# Mutations of an antibody Fv against a Bacillota carrier domain

An aspartate at one edge of the binding site, met by a tyrosine, an arginine and a leucine of the starting antibody, was the most distinctive residue of the target, a carrier domain-containing protein from Bacillota. Beside it lay a helix bearing both aliphatic and acidic side chains. All structures and binding effects described here were computed, and none was tested experimentally.

Target sequence: MMKVSDYILKALQKEYSINSSTNLDEFNYVENGYVDSLGMIQFIVELEDEFNISFSDEEISSSEFQIVGSLIKMVERKINQ

Starting Fv: VH: QVQLQQSGPELVRPGASVKMSCKASGYILYRHETHWVKQRPGQALEWIGMIYALLDVRTLNQKFRGKATLNVDKSSNTAYMQLSSLTSEDSAVYYCARLRNKMNYWGQGTTLTVSS VL: DIQMTQSPASLSASVGETVTITCRASENIDKRLTWYQQKQGKSPQLLVYNANKLAEGVPSRFSGSGSGTQFSLKINSLQPEDFGGYFCQHRDVIRTTFGGGTKLEVK

The predicted pose of the binder on its target:
């Protein structure tokens, strides 16, 4: 299983440039125009599949989900559940 | 135990519409994608479309635009497909499925027969 | 749209033989290829995911290989229960395409 942070950053850098100075705890990848509805579904499903997890309605709709650093922590927490 | 239970066989006349159901147990259906697949006797599987109800998103094979309509009822954990303007070409077995890498589940199929 | 070309369309073999079924994608799909077995009158059953990973409960005589555009399913030492239909599938999350299928028949 790939590290959560490595997987998420690799997926986002494919569509969006994230430089080394980016504060991941403040980077909202949704507000920066990265994701349409189909892209979000692909991202969610690929995350769930890679890490064998399932997101709730509350998690997907949260501000936490849209920020790279907090998404990483959310996925790490769900793996350990 | 994950299961997808589909509605029973349908015999309909040309020009009618039919609505098929796919009830999930063992997981929350609307939080995952549900695919629909057609198979005519002795022929290959043909993808119809997908619904991801949590985000209210649908994708359809172009061949089935205007033919198939996909919906989910969250309270009953059931996906539905409606086929309209039926012809003999619509006679087939129809499957619902969750097509994930590890969590790959198929319904048992619904047989549709369109005849006069 | 990604096209999946599966061959052969039909194949005859005896119990104990080894067979190989191939599937070619019209463009690079990495390892996003799935193999199914389908017995007559039944829904498909997962055999292999991610090109080369066996699904739970699938006998080790089945193996998948390939990446990119060229993929194979190999069945070593055929058993009577292995005769039936086989399909490849390109699985993308929001769209998918099936190969044309292979009917494996007893000789």
């Amino acid at each position: 299983m790939m590290k959560v942070s490595d997987y998420i950053l690799k997926a986002l850098q494919k569509e969006y440039s994230i430089n080394s100075s980016t504060n991941l705890d403040e980077f909202n990848y949704v507000e920066n125009g990265y994701v349409d509805s189909l892209g979000m579904i692909q991202f969610i499903v690929e995350l769930e599949d890679e890490f064998n997890i399932s997101f709730s309605d509350e998690e997907i709709s949260s501000s936490e989900f849209q920020i790279v650093g907090s998404l990483i922590k959310m996925v790490e927490r769900k793996i350990n559940q | 135990q994950v299961q997808l239970q589909q509605s029973g066989p349908e015999l309909v006349r040309p020009g009618a519409s039919v609505k098929m159901s796919c009830k999930a147990s063992g997981y929350i259906l609307y939080r995952h994608e549900t695919h629909w697949v057609k198979q005519r006797p002795g022929q290959a599987l043909e993808w119809i479309g997908m619904i991801y109800a949590l985000l209210d998103v649908r994708t359809l094979n172009q061949k089935f635009r205007g033919k198939a309509t996909l919906n989910v009822d969250k309270s009953s954990n059931t996906a539905y497909m409606q086929l309209s303007s039926l012809t003999s070409e619509d006679s087939a077995v129809y499957y619902c499925a969750r097509l994930r890498n590890k969590m790959n589940y198929w319904g048992q199929g619904t047989t549709l027969t369109v005849s006069s | 749209d990604i096209q999946m070309t599966q061959s052969p369309a039909s194949l005859s073999a005896s119990v104990g033989e080894t067979v190989t079924i191939t599937c070619r994608a019209s463009e690079n799909i990495d390892k996003r290829l799935t193999w199914y077995q389908q017995k007559q009158g039944k829904s498909p059953q997962l055999l292999v995911y991610n090109a080369n990973k066996l699904a739970e409960g699938v006998p080790s005589r089945f193996s998948g290989s390939g990446s990119g555009t060229q993929f194979s399913l190999k069945i070593n030492s055929l058993q009577p229960e292995d005769f039936g239909g086989y399909f490849c599938q390109h699985r993308d999350v929001i769209r998918t395409t099936f190969g044309g299928g292979t009917k494996l028949e007893v000789k």

Residues are numbered sequentially along each chain, not by an antibody scheme. Each variant was compared with its parent sequence, the best design up to that point.

## Heavy-chain Leu55Tyr + light-chain Arg32Lys

Heavy-chain Leu55 packed on target Ile41, and light-chain Arg32 formed a salt bridge with target Glu46. The variant's predicted affinity was lower than that of the parent sequence. No reliable pose emerged, so crowding by tyrosine and the shorter reach of lysine remained conjectures.

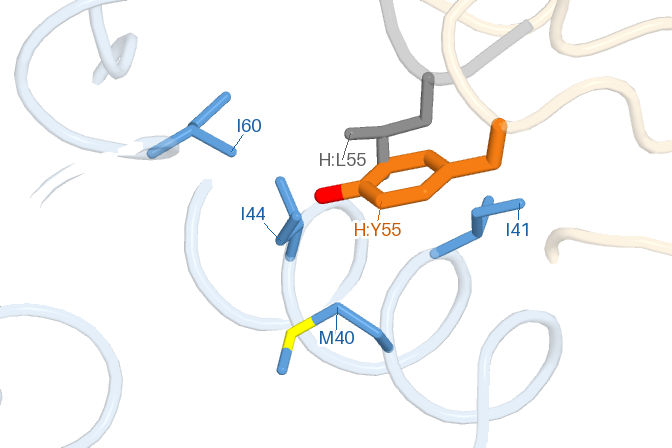
Heavy-chain Leu55Tyr near target Met40, Ile41, Ile44 and Ile60, with the old side chain gray, the new one orange and target residues blue. Dashes in these pictures mark polar contacts in a single prediction; some don't hold up in repeat predictions, and the text doesn't count them.

## Heavy-chain Tyr52Ala + Met103Lys

Tyr52 rested against target Ile41, whereas Met103 only grazed target Asn52. Introduced into the parent sequence, the mutations produced a large loss in predicted binding. The complex could not be modeled with confidence, but removing the aromatic ring plausibly left a hydrophobic surface uncovered.

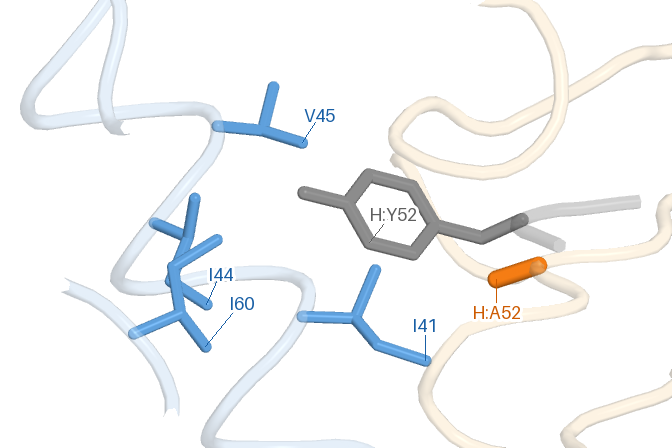
Heavy-chain Tyr52Ala near target Ile41, Ile44, Val45 and Ile60.

## Heavy-chain Leu54Asn + light-chain Val93Asp

Heavy-chain Leu54 contacted target Asp57 and Ile60, and light-chain Val93 lay on target Gln42 and Val45. The models suggested that this variant may well bind far less tightly than the parent sequence. Its placement was uncertain. An aspartate would probably suit neither the nonpolar Val45 nor the acidic residues nearby, although its effect was not isolated.

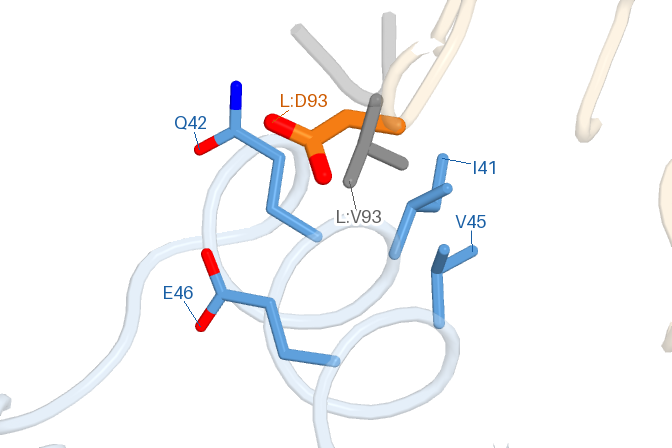
Light-chain Val93Asp near target Ile41, Gln42, Val45 and Glu46.

## Heavy-chain Asn101Ala + Met103Ser

In CDR-H3, Asn101 packed on target Asp49 and hydrogen-bonded to it, while Met103 brushed target Asn52. Following these mutations, the modeled complex was much more stable, and the variant became the parent sequence. Ala101 bonded to Asp49 through its backbone, Ser103 made no lasting contact, and heavy-chain Arg100 gained packing on Asp49. Smaller side chains may have let the loop settle against the helix, though neither mutation could be credited alone.

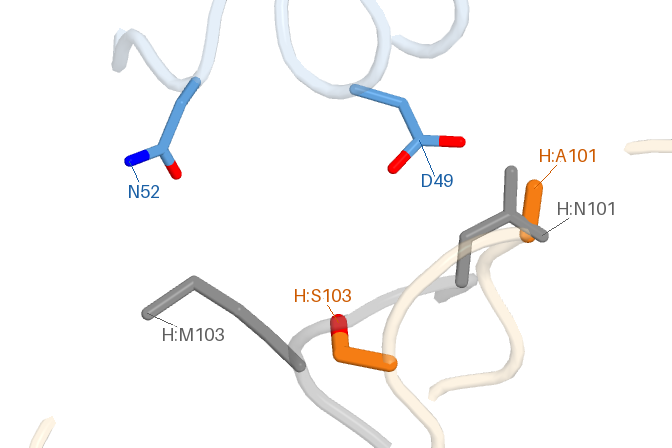
Heavy-chain Asn101Ala + Met103Ser near target Asp49 and Asn52.

## Heavy-chain Leu54Arg + light-chain Lys53Asn

Heavy-chain Leu54 now packed on target Asp57, and light-chain Lys53 had no steady contact. With both mutations present, the binder's hold was predicted to tighten, and both were carried forward. Arg54 formed a salt bridge with Asp57, hydrogen-bonded to the backbone of target Phe55 and packed on target Ile60. Since light-chain Asn53 also stayed clear of the target, the likelier cause was arginine, whose long stem and charged tip suited this partly nonpolar, partly acidic edge.

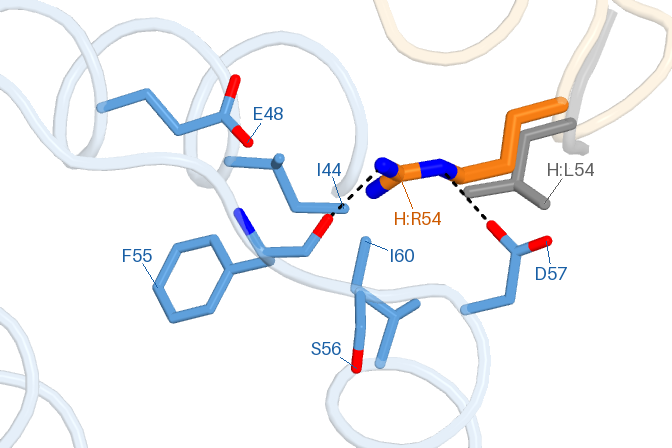
Heavy-chain Leu54Arg near target Glu48, Phe55, Asp57 and Ile60.

## Heavy-chain Tyr30Arg + Leu55Asp

Tyr30 lay against target Asp57 and hydrogen-bonded to it, while Leu55 covered target Ile41. This form of the binder was expected to grip far less tightly than the parent sequence. The pose shifted, leaving Arg30 without a steady partner and Asp55 against target Ser37. Despite new contacts from CDR-H1, heavy-chain Arg54 lost its bonds to target Phe55 and Asp57. A carboxylate beside the hydrophobic Ile41 may have driven the rearrangement.

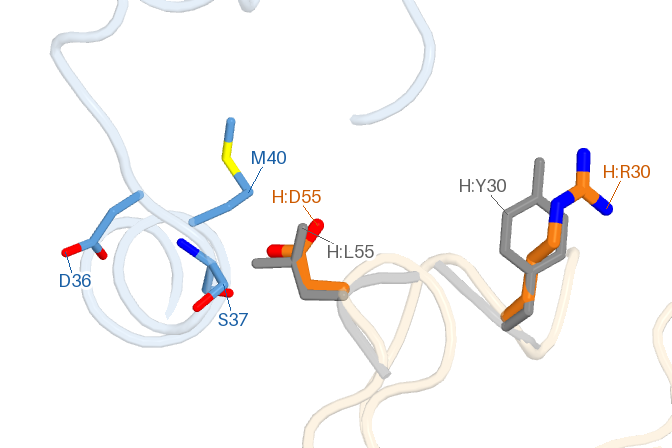
Heavy-chain Leu55Asp + Tyr30Arg with target Asp36, Ser37 and Met40, the old binder laid onto the new pose.

## Heavy-chain Thr59Asn + light-chain Val93Ile

Heavy-chain Thr59 touched target Leu38, and light-chain Val93 touched target Gln42 and Val45. The variant's computed affinity was seemingly about the same, so the parent sequence was retained. Both new residues kept these contacts, and heavy-chain Val57 also reached Leu38. The two positions apparently tolerated conservative changes.

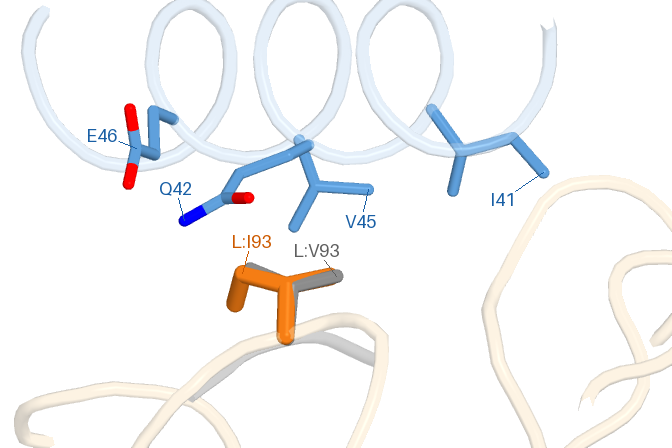
Light-chain Val93Ile near target Ile41, Gln42, Val45 and Glu46.

## Heavy-chain Arg54Lys + Lys102Arg

Arg54 engaged target Phe55, Asp57 and Ile60, while Lys102 made a backbone hydrogen bond to target Asp49 and a salt bridge with target Glu50. Exchanging the two basic residues produced a loss in predicted binding. Lys54 kept the Asp57 bridge and the Ile60 packing but lost the bond to Phe55. Arg102 bonded to the backbone of Asp49 and no longer paired with Glu50. With charge unchanged, side-chain geometry probably made the difference.

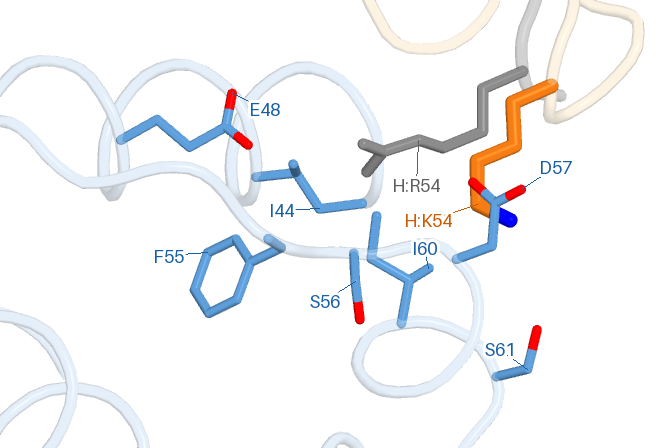
Heavy-chain Arg54Lys near target Glu48, Phe55, Asp57 and Ile60.

## Heavy-chain Tyr30Thr + Val57Ala

Tyr30 was hydrogen-bonded to target Asp57, and Val57 packed on target Ile41. By prediction, the variant may well bind about as tightly as the parent sequence, which was kept. Thr30 made no steady contact, and Ala57 only skimmed target Leu38 and Ile41. New salt bridges, from heavy-chain Arg54 to target Glu48 and from heavy-chain Lys74 to Asp57, may have offset these losses.

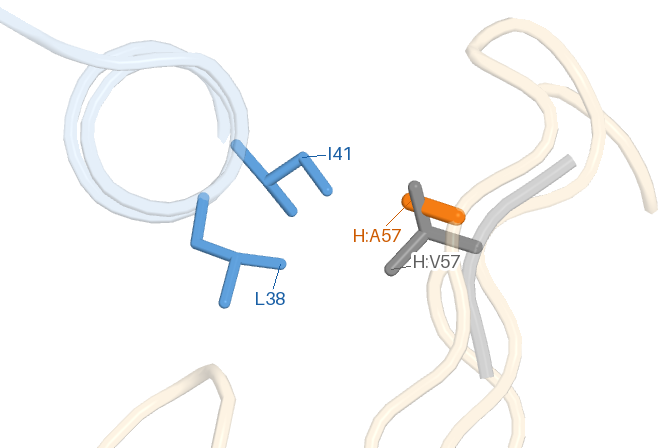
Heavy-chain Val57Ala near target Leu38 and Ile41.

## Heavy-chain Tyr30His + Arg31Lys

Both original residues bound target Asp57, Tyr30 by a hydrogen bond and Arg31 by a salt bridge. After the mutations, the modeled complex was less stable than that of the parent sequence. His30 and Lys31 scarcely reached Asp57, although heavy-chain Arg54 gained a bridge to target Glu48. Because Tyr30 had been replaceable in the preceding variant, losing the Arg31 bridge was the likelier cause.

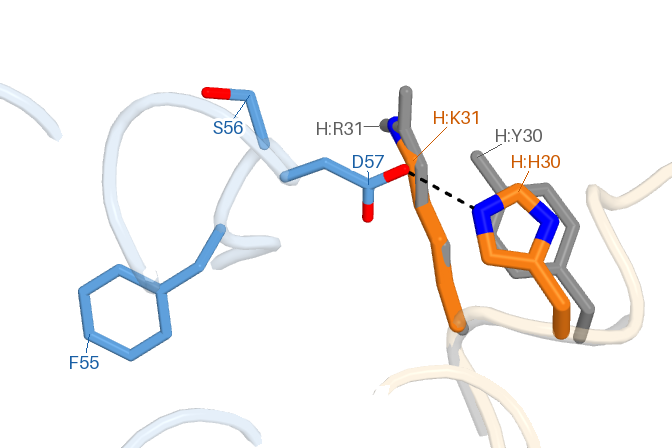
Heavy-chain Arg31Lys + Tyr30His near target Phe55, Ser56 and Asp57.

## Heavy-chain Arg31Tyr + Tyr52Arg

Arg31 paired with target Asp57, and Tyr52 packed on target Ile41. With these mutations, the binder's hold was predicted to loosen greatly. No dependable pose was found. Presumably the exchange was costly because it took a charge from an acidic partner and placed one on a nonpolar surface.

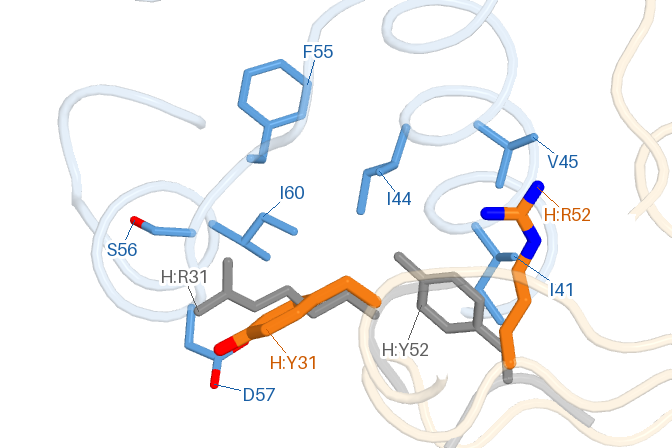
Heavy-chain Arg31Tyr + Tyr52Arg, laid onto the parent pose, near target Ile41, Val45 and Asp57.

## Heavy-chain Lys102Tyr + light-chain Ile94Leu

Heavy-chain Lys102 bound target Asp49 and Glu50, while light-chain Ile94 lay on target Leu38 and Ile41. In the models, this form gripped the target far less tightly than the parent sequence. Leu94 preserved both contacts, but Tyr102 merely packed on Glu50. The loss of the lysine's salt bridge and backbone hydrogen bond therefore seemed the more probable explanation.

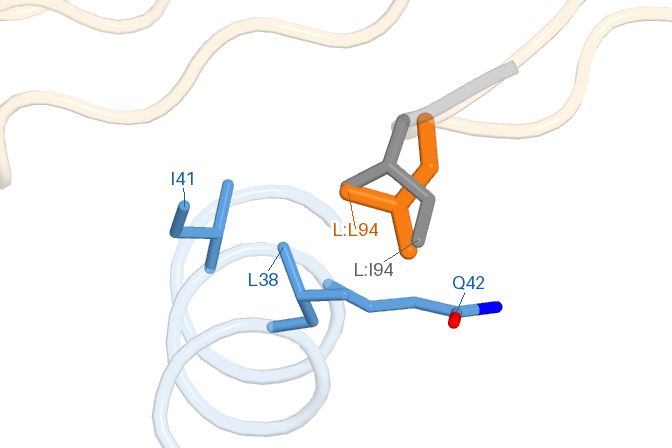
Light-chain Ile94Leu near target Leu38, Ile41 and Gln42.

## Heavy-chain Arg31Asp + Tyr52Leu

Arg31 supplied a countercharge to target Asp57, and Tyr52 an aromatic contact with target Ile41. The variant's predicted affinity was far below that of the parent sequence. The pose was unresolved, but Asp31 would be expected to repel Asp57, and leucine might not fill the space left by the ring.

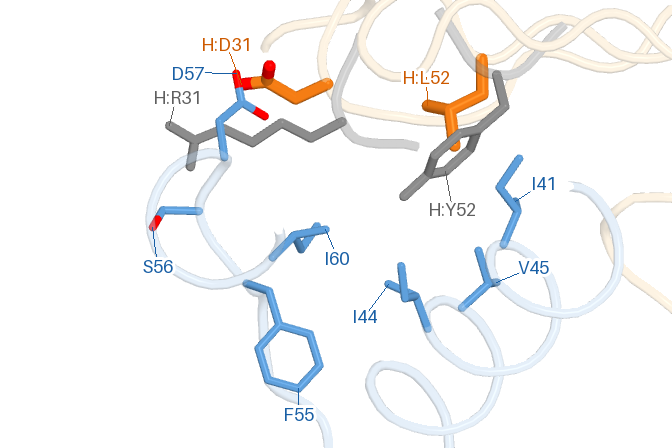
Heavy-chain Tyr52Leu + Arg31Asp near target Ile41, Val45 and Asp57.

## Heavy-chain Glu33Phe + Arg100Tyr

Both original residues packed on target Val45, and Arg100 also formed a salt bridge with target Glu48. Introduced into the parent sequence, the pair produced a large loss in computed binding. Phe33 packed on target Ile41 and Val45, and Tyr100 on Val45 and Asp49. Heavy-chain Arg54 took up Glu48 and heavy-chain Ser103 bonded to Asp49, but heavy-chain Arg31 lost target Asp57, heavy-chain Val57 lost Ile41, and light-chain Asp92 lost target Gln42. The two rings may have crowded the interface while removing a useful positive charge.

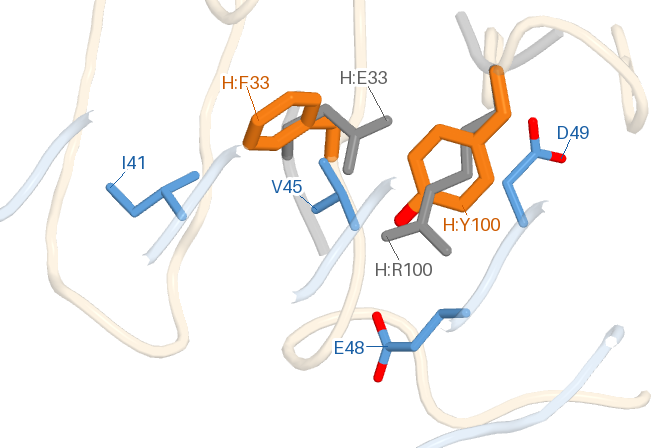
Heavy-chain Arg100Tyr + Glu33Phe near target Ile41, Val45, Glu48 and Asp49.

## Heavy-chain Tyr52Asp + Leu55Asn

Tyr52 and Leu55 both covered target Ile41. The variant was predicted to bind much less tightly than the parent sequence. It yielded no trustworthy pose, as might be expected when short polar residues replace the cover of a hydrophobic patch.

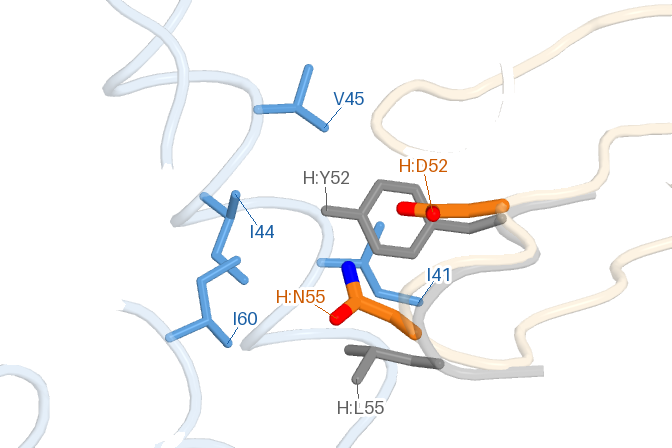
Heavy-chain Tyr52Asp + Leu55Asn, laid onto the parent pose, near target Ile41, Ile44, Val45 and Ile60.

## The final design and the preferences of the target

The best design carried heavy-chain Leu54Arg + Asn101Ala + Met103Ser and light-chain Lys53Asn. It was predicted to bind far better than the starting Fv, with moderate confidence in the modeled interface.

Final Fv: VH: QVQLQQSGPELVRPGASVKMSCKASGYILYRHETHWVKQRPGQALEWIGMIYARLDVRTLNQKFRGKATLNVDKSSNTAYMQLSSLTSEDSAVYYCARLRAKSNYWGQGTTLTVSS VL: DIQMTQSPASLSASVGETVTITCRASENIDKRLTWYQQKQGKSPQLLVYNANNLAEGVPSRFSGSGSGTQFSLKINSLQPEDFGGYFCQHRDVIRTTFGGGTKLEVK

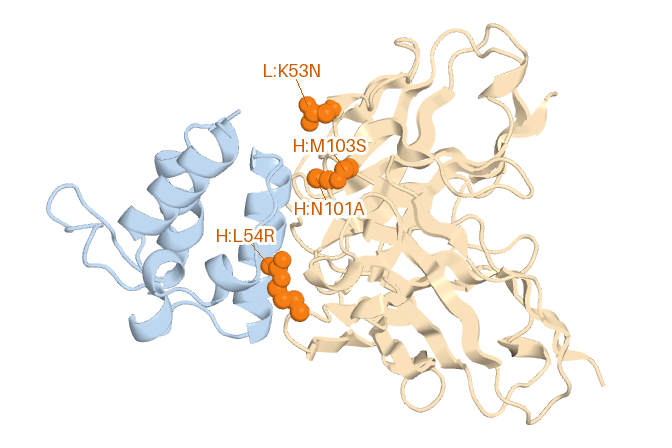
The final complex, with the target pale blue, the binder pale orange and side chains that differ from the start as orange spheres.

Although mutations always came in pairs, the predictions consistently favored hydrophobic cover for target Leu38, Ile41 and Val45. This came from heavy-chain Tyr52 and Leu55 and from aliphatic residues at light-chain 93 and 94. Around that patch they favored basic heavy-chain residues facing the target's acids: Arg31 and Arg54 at Asp57, Arg100 at Glu48 and Lys102 at Glu50. Small residues at heavy-chain 101 and 103 were preferred, with the loop backbone binding target Asp49, while heavy-chain 30, 57 and 59 tolerated some change.

The models argued against placing charged or short polar residues on the hydrophobic patch, replacing heavy-chain Tyr52, putting aromatic or acidic residues in place of the salt-bridging ones, and treating arginine and lysine as interchangeable.